Shaping a nanobody to fit the NrtR winged helix domain

The target is the winged helix domain of an NrtR-type DNA-binding protein from Pseudomonadota. The site takes in the face of a helix, the loop that follows it, and a threonine-rich loop between two strands.

The target sequence: MPVDELKNYSLAFDHEKIITAALHRLRQKTMYSLLPVYCLPETFTHGQLLEATEVILGQSIQRKSLIRRFEASGMFEDTGESVATGTRKARLWRRKPNVDFHFFSRNLLTD

The starting nanobody: QVQLQESGGGLVQPGGSLRLSCAASGTSVRINGIGWYRQAPGKERELVASIFSYGFAAYAESVEGRFTISRDNVKNTLYLQMNSLKPEDTAMYYCRDYDYDSWGQGTQVTVSS

This is the structural model for those sequences.
């Protein structure tokens, strides 16, 4: 086996390890904050936040726990508008201007 | 209300392919946030693939390159094309609607020789 092929395998392993560490840090921050909101458009629904949060965590979570955090953060305001989601409407929210980012003391997955 | 029905599961040999479908029904349905999850015994329901309303698709690392999520907004149907299946892919597969926070009943995928 050529030496250059062995080096290529080693480099691939190093990149995967770095990517895995970054994902772990992102998941940890998501457990203690509403960081996924920054993946959303200016206006968004609770469902979109839930989707982004579960995609980052790689697993389902309790919607009720996420909504409690959303309300407790003080970071968001009701736009007064809604969007159709099948047979019902979902309220549109946005971040308040000039409000600091909020961190929670408990892990989202244990609430 | 939205009703979700999965289909297309079954028994397949390693390396085989399956195509899962999730039909969403209800009046005035728009597929804004629906994704595929799976659950093996003793594990949490893990994300397999999700497709955002703006078209971006996200995949679990374990299935990337082998699975493809897609949707047909006319038929209100979500698909999961599953190629190069492995025994580790054995699980009950569910679709989920994030707006209604609802799940289908699931379709079993078993990869075994």

Residues are numbered sequentially along each chain, not by an antibody scheme. All structures and outcomes here are computer predictions, and none is an experimental measurement. Each design makes one change to the parent, meaning the best nanobody so far.

1. What does N32S do in CDR1? The nanobody's Asn32 only grazes target Glu51, Ala84 and Thr85. The change is predicted to be harmless, and the parent stays. Ser32 hydrogen-bonds to the backbone of target Gln48 and its neighbours gain contacts, while the nanobody's Phe52 and Tyr100 lose some. The gains and losses may cancel.

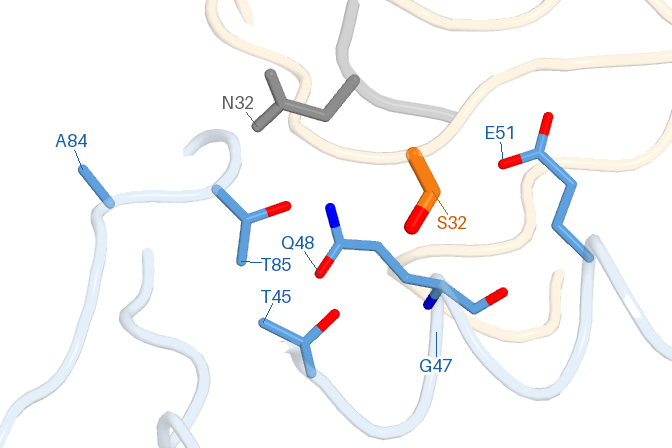
N32S near target Gln48, Glu51 and Thr85, with the old side chain gray, the new one orange and target residues blue. The close-ups each come from a single predicted structure, whose polar contacts are dashed; the description keeps to bonds found in a majority of the models.

2. How does R96T fare in CDR3? The parent's Arg96 forms a salt bridge with target Glu54. Threonine is predicted to impair binding severely, and no reliable complex emerges. Short and neutral, it probably leaves the glutamate without its charge partner.

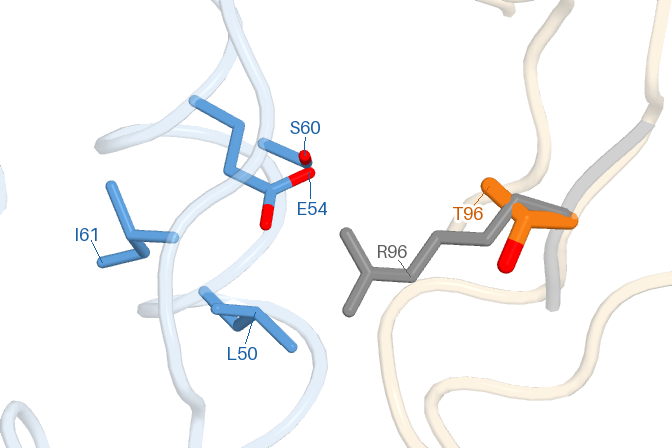
R96T overlaid on the parent's pose, near target Leu50, Glu54 and Ser60.

3. What follows from G33I in CDR1? The nanobody's Gly33 lies just within reach of target Glu51. This change is predicted to be harmful. Ile33 finds no lasting contact, though the nanobody's Ser53 gains a hydrogen bond to target Gln48. A branched side chain may crowd the loop or restrict a backbone that glycine leaves flexible.

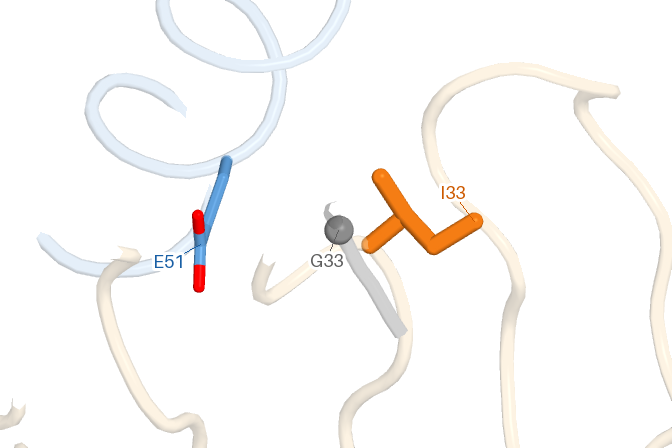
G33I beside target Glu51.

4. How does the interface take S50K? Ser50, in CDR2, hydrogen-bonds to target Glu51. Lysine is predicted to be very harmful, leaving the nanobody's placement uncertain. A positive charge beside a glutamate looks attractive, but serine already spans the gap, so a long side chain probably has no room.

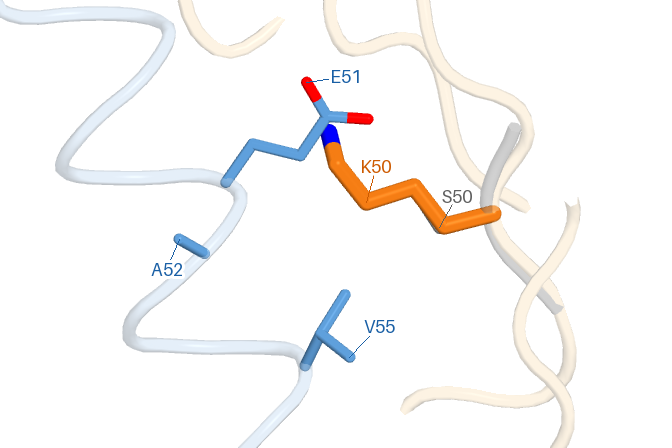
S50K overlaid on the parent's pose, beside target Glu51, Ala52 and Val55.

5. What about S50R? Arginine replaces the same CDR2 serine, the hydrogen-bond partner of target Glu51. It is predicted to impair binding greatly, again without a dependable pose. Both long cations fare badly, which suggests that fit matters more here than opposite charge.

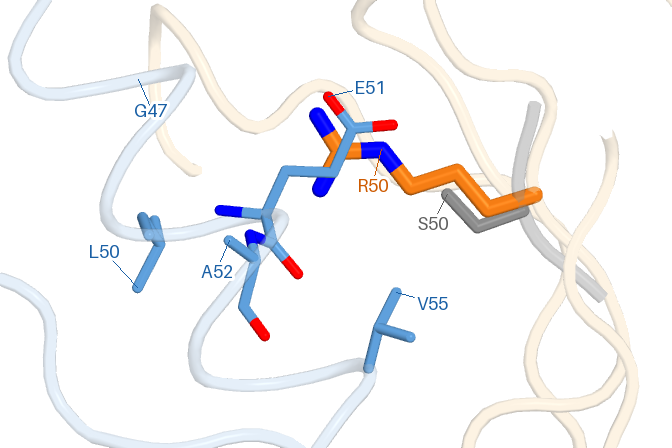
S50R overlaid on the parent's pose, near target Leu50, Glu51 and Val55.

6. What happens with S53G in CDR2? The parent's Ser53 only brushes target Gln48. Even so, the change is predicted to be very harmful, and the model cannot dock the nanobody with confidence. So faint a contact does not explain the loss. Glycine may loosen the loop that presents the nanobody's Phe52.

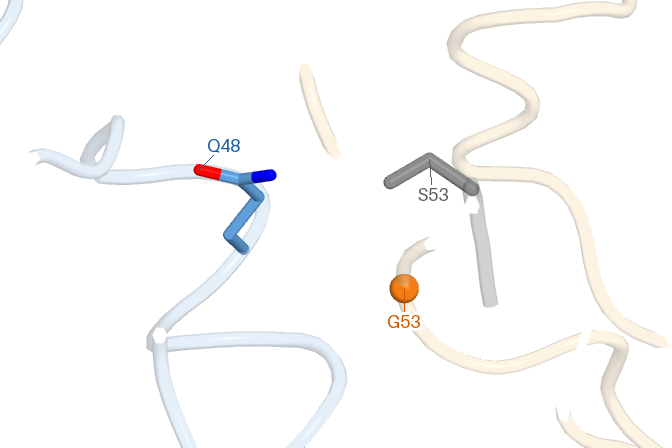
S53G overlaid on the parent's pose, beside target Gln48.

7. Where does D99E lead? Asp99, in CDR3, rests against target Thr85, and its backbone hydrogen-bonds to target Arg88. Glutamate is predicted to improve binding, and this design becomes the parent. Glu99 hydrogen-bonds to target Thr45 and the backbone of Gly47, lies against Thr45, Thr85 and Ala90, and uses its own backbone to bond with Arg63. Next door, the nanobody's Tyr100 trades a hydrogen bond to target Thr87 for one to Thr85. The extra methylene probably lets the carboxylate reach donors that aspartate cannot.

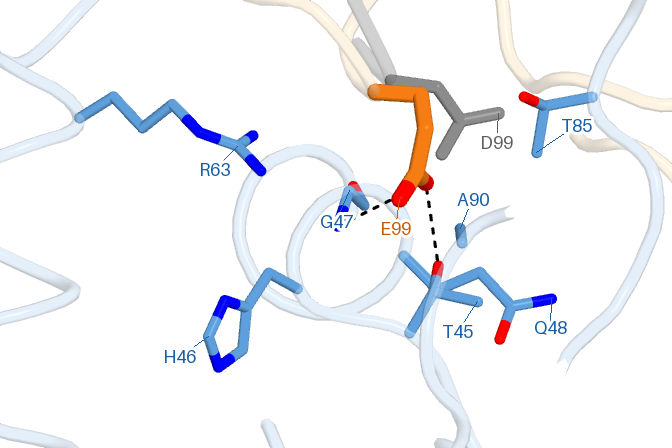
D99E among target Thr45, Gly47, Arg63, Thr85 and Ala90.

8. How does E99R compare? It replaces the new parent's Glu99, which bonds to target Thr45, Gly47 and Arg63. Arginine is predicted to impair binding sharply, and no credible pose remains. It donates hydrogen bonds where glutamate accepts them, and its charge may be unwelcome near target Arg63.

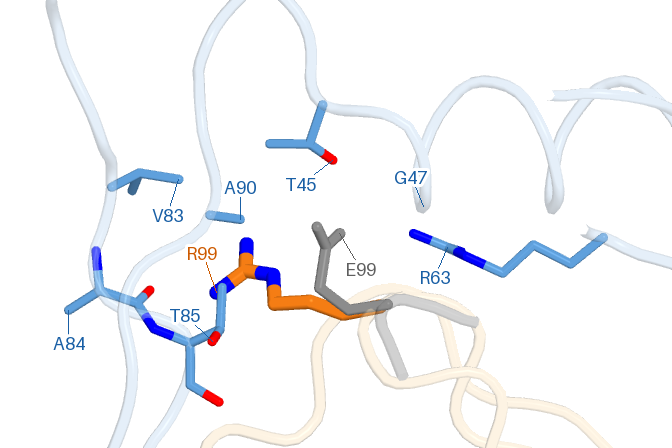
E99R overlaid on the parent's pose, near target Thr45, Gly47 and Arg63.

9. What is the effect of F56L in CDR2? The parent's Phe56 has no consistent contact with the target. Leucine is predicted to be harmless, and the parent is kept. Leu56 makes no stable contact either, so the ring probably contributes little. Elsewhere, the nanobody's Glu61 comes near the like-charged target Glu16, with no evident net cost.

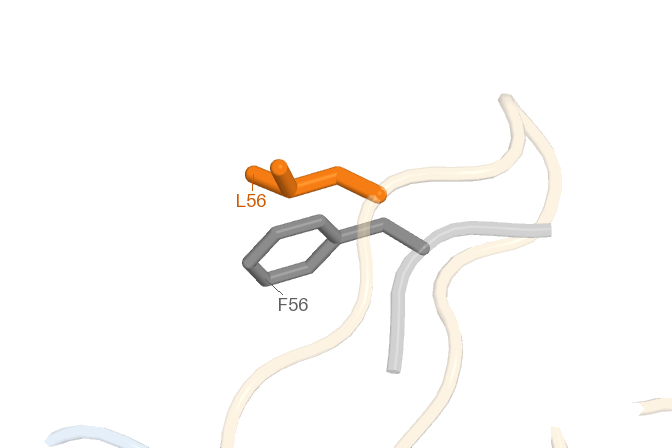
F56L, with no target residue close enough to draw.

10. What does F52Y bring to CDR2? The nanobody's Phe52 lies across target Glu51, Ala52 and Val55. The single added hydroxyl is predicted to be very harmful. Tyr52 still touches Glu51 but loses Ala52 and Val55. That small nonpolar patch probably offers neither space nor a partner for a hydroxyl.

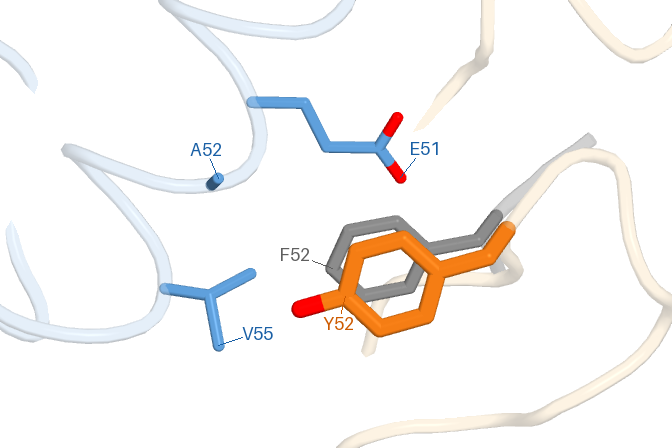
F52Y beside target Glu51, Ala52 and Val55.

11. What comes of E99F? The parent's Glu99 both bonds to target Thr45 and Gly47 and nestles against Thr85 and Ala90. Phenylalanine is predicted to impair binding heavily, with no trustworthy complex. Its ring cannot take over the side-chain hydrogen bonds, and any nonpolar contact seems a poor substitute.

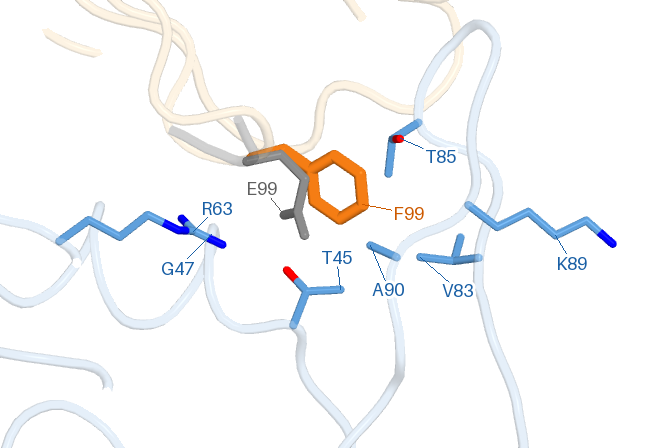
E99F overlaid on the parent's pose, near target Thr45, Thr85 and Ala90.

12. And E99Y? Tyrosine puts a ring with a hydroxyl where the nanobody's Glu99 meets target Thr45 and Gly47. This too is predicted to be very harmful, and the pose is unresolved. The hydroxyl can hydrogen-bond, but at the tip of a rigid ring it probably misses the carboxylate's partners.

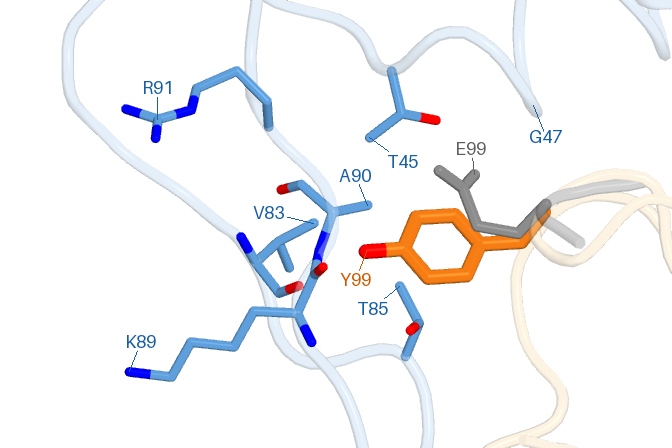
E99Y overlaid on the parent's pose, near target Thr45, Gly47 and Ala90.

13. What does R96H do? It swaps histidine for the CDR3 arginine that pairs with target Glu54. The change is predicted to impair binding drastically, and the nanobody finds no convincing position. Histidine is shorter and mostly neutral at physiological pH, so, like threonine, it probably cannot sustain the salt bridge.

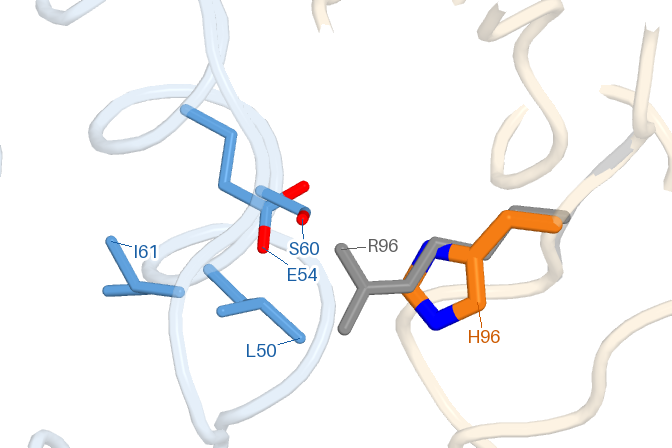
R96H overlaid on the parent's pose, near target Glu54, Ser60 and Ile61.

14. How does E99H turn out? A smaller, polar ring now replaces the nanobody's Glu99 and its links to target Thr45 and Gly47. Histidine is predicted to be very harmful, with no well-defined complex. Taken together, the variants here suggest a need for an acid, preferably one with glutamate's reach.

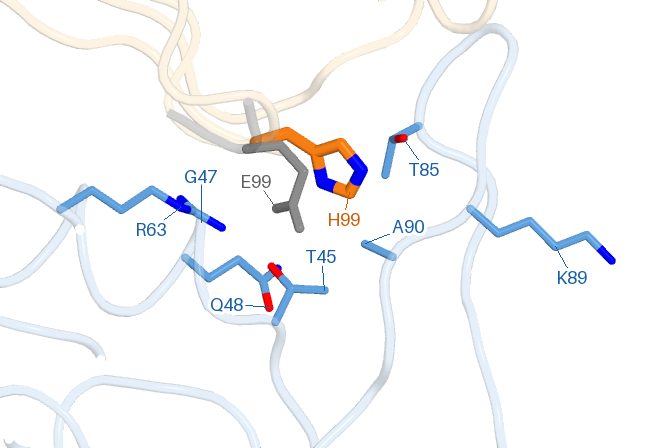
E99H overlaid on the parent's pose, near target Thr45, Gly47 and Gln48.

15. What happens with G26N in CDR1? The nanobody's Gly26 skims target Thr85, Gly86 and Thr87. Asparagine is predicted to be harmless but is not carried forward. Asn26 leans on target Thr87, a contact that is probably too peripheral to matter.

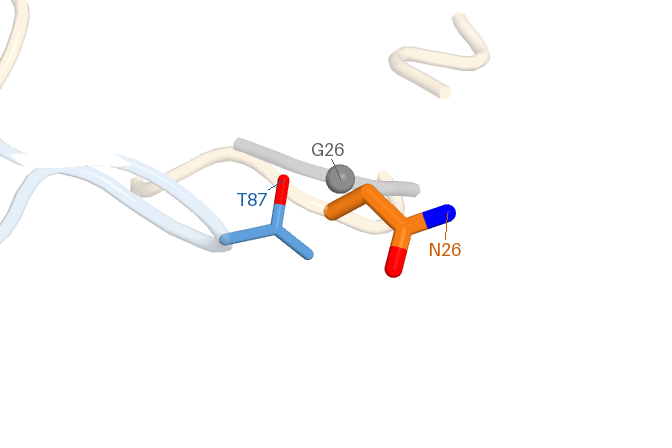
G26N beside target Thr87.

16. What about I34M, also in CDR1? The parent's Ile34 has only a marginal contact with target Glu51. Methionine is predicted to be helpful, and this design becomes the parent. Met34 is just as marginal, so the contacts do not explain the gain. This position usually points into a nanobody's core, where a flexible side chain might settle the nearby loops.

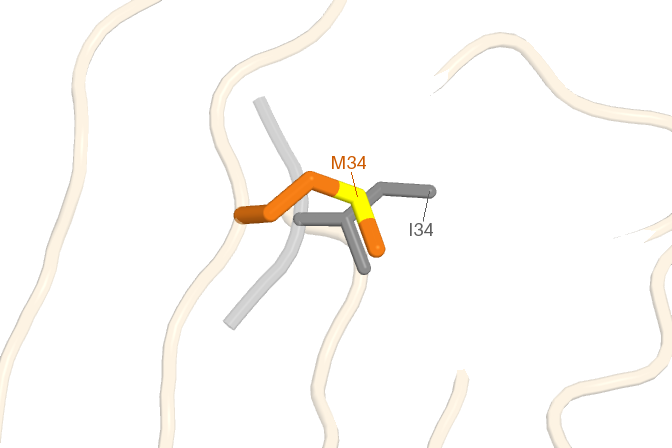
I34M, with no target residue near enough to show.

17. How does F52Y play out alongside Met34? In this parent, Phe52 covers target Glu51, Ala52 and Val55, and its backbone hydrogen-bonds to Glu51. Tyrosine is again predicted to impair binding severely, this time without a reliable pose. The repeat supports the idea that the patch suits a purely nonpolar ring.

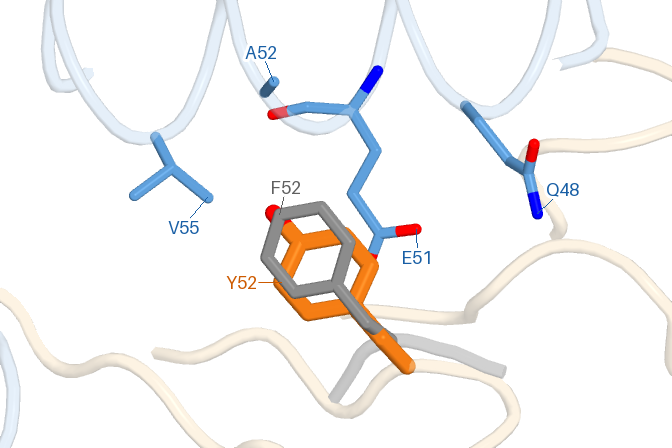
F52Y overlaid on the parent's pose, near target Gln48, Glu51, Ala52 and Val55.

18. What does Y100G do to CDR3? The nanobody's Tyr100 presses against target Thr85 and Arg88, and hydrogen-bonds to Thr85 and the backbones of Thr87 and Arg88. Removing its side chain is predicted to be harmless, and the parent stays. Gly100 keeps no steady contact, and the contacts do not explain why this costs so little. A well-connected residue need not be an essential one.

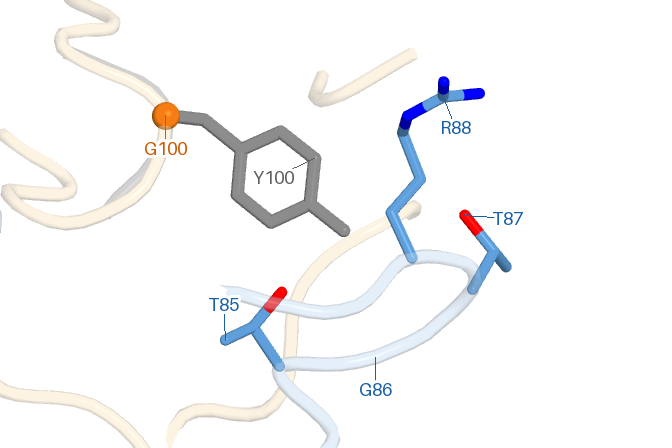
Y100G beside target Thr85, Gly86, Thr87 and Arg88.

The best nanobody overall is design 16, which carries D99E and I34M. It is predicted to improve binding greatly over the start, though its modelled interface is only moderately confident.

Its sequence: QVQLQESGGGLVQPGGSLRLSCAASGTSVRINGMGWYRQAPGKERELVASIFSYGFAAYAESVEGRFTISRDNVKNTLYLQMNSLKPEDTAMYYCRDYEYDSWGQGTQVTVSS

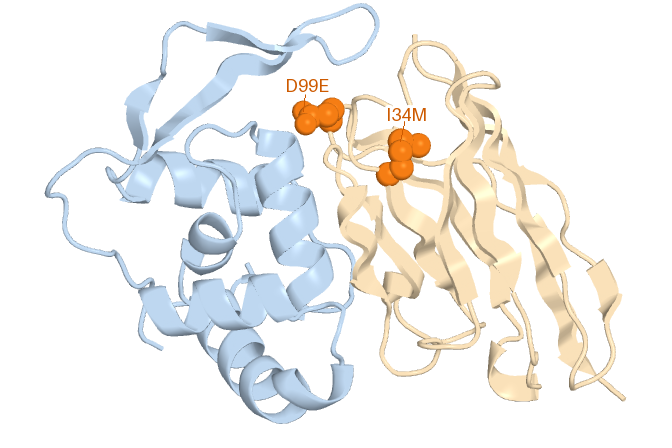
The final complex, with the target pale blue, the nanobody pale orange and the side chains changed by D99E and I34M as orange spheres.

So what does this target want from a binder? Along its helix, the predictions favor a long, positive Arg96 for target Glu54, a small, polar Ser50 for target Glu51, and a nonpolar Phe52 over target Ala52 and Val55. At nanobody position 99 they favor glutamate, reaching target Thr45 and Gly47. They also prefer Gly33, Met34 and Ser53, possibly for the shape these give the loops.

The nanobody's Tyr98 sits against the helix, and framework residues Tyr37, Arg45, Leu47 and Trp103 meet the stretch from target Glu54 to Ser60, but no design tests them. Nanobody positions 26, 32, 56 and 100 tolerate the one substitute tried at each. The predictions argue against long cations at 50, tyrosine at 52, short neutral residues at 96, rings or positive charge at 99, bulk at 33 and glycine at 53.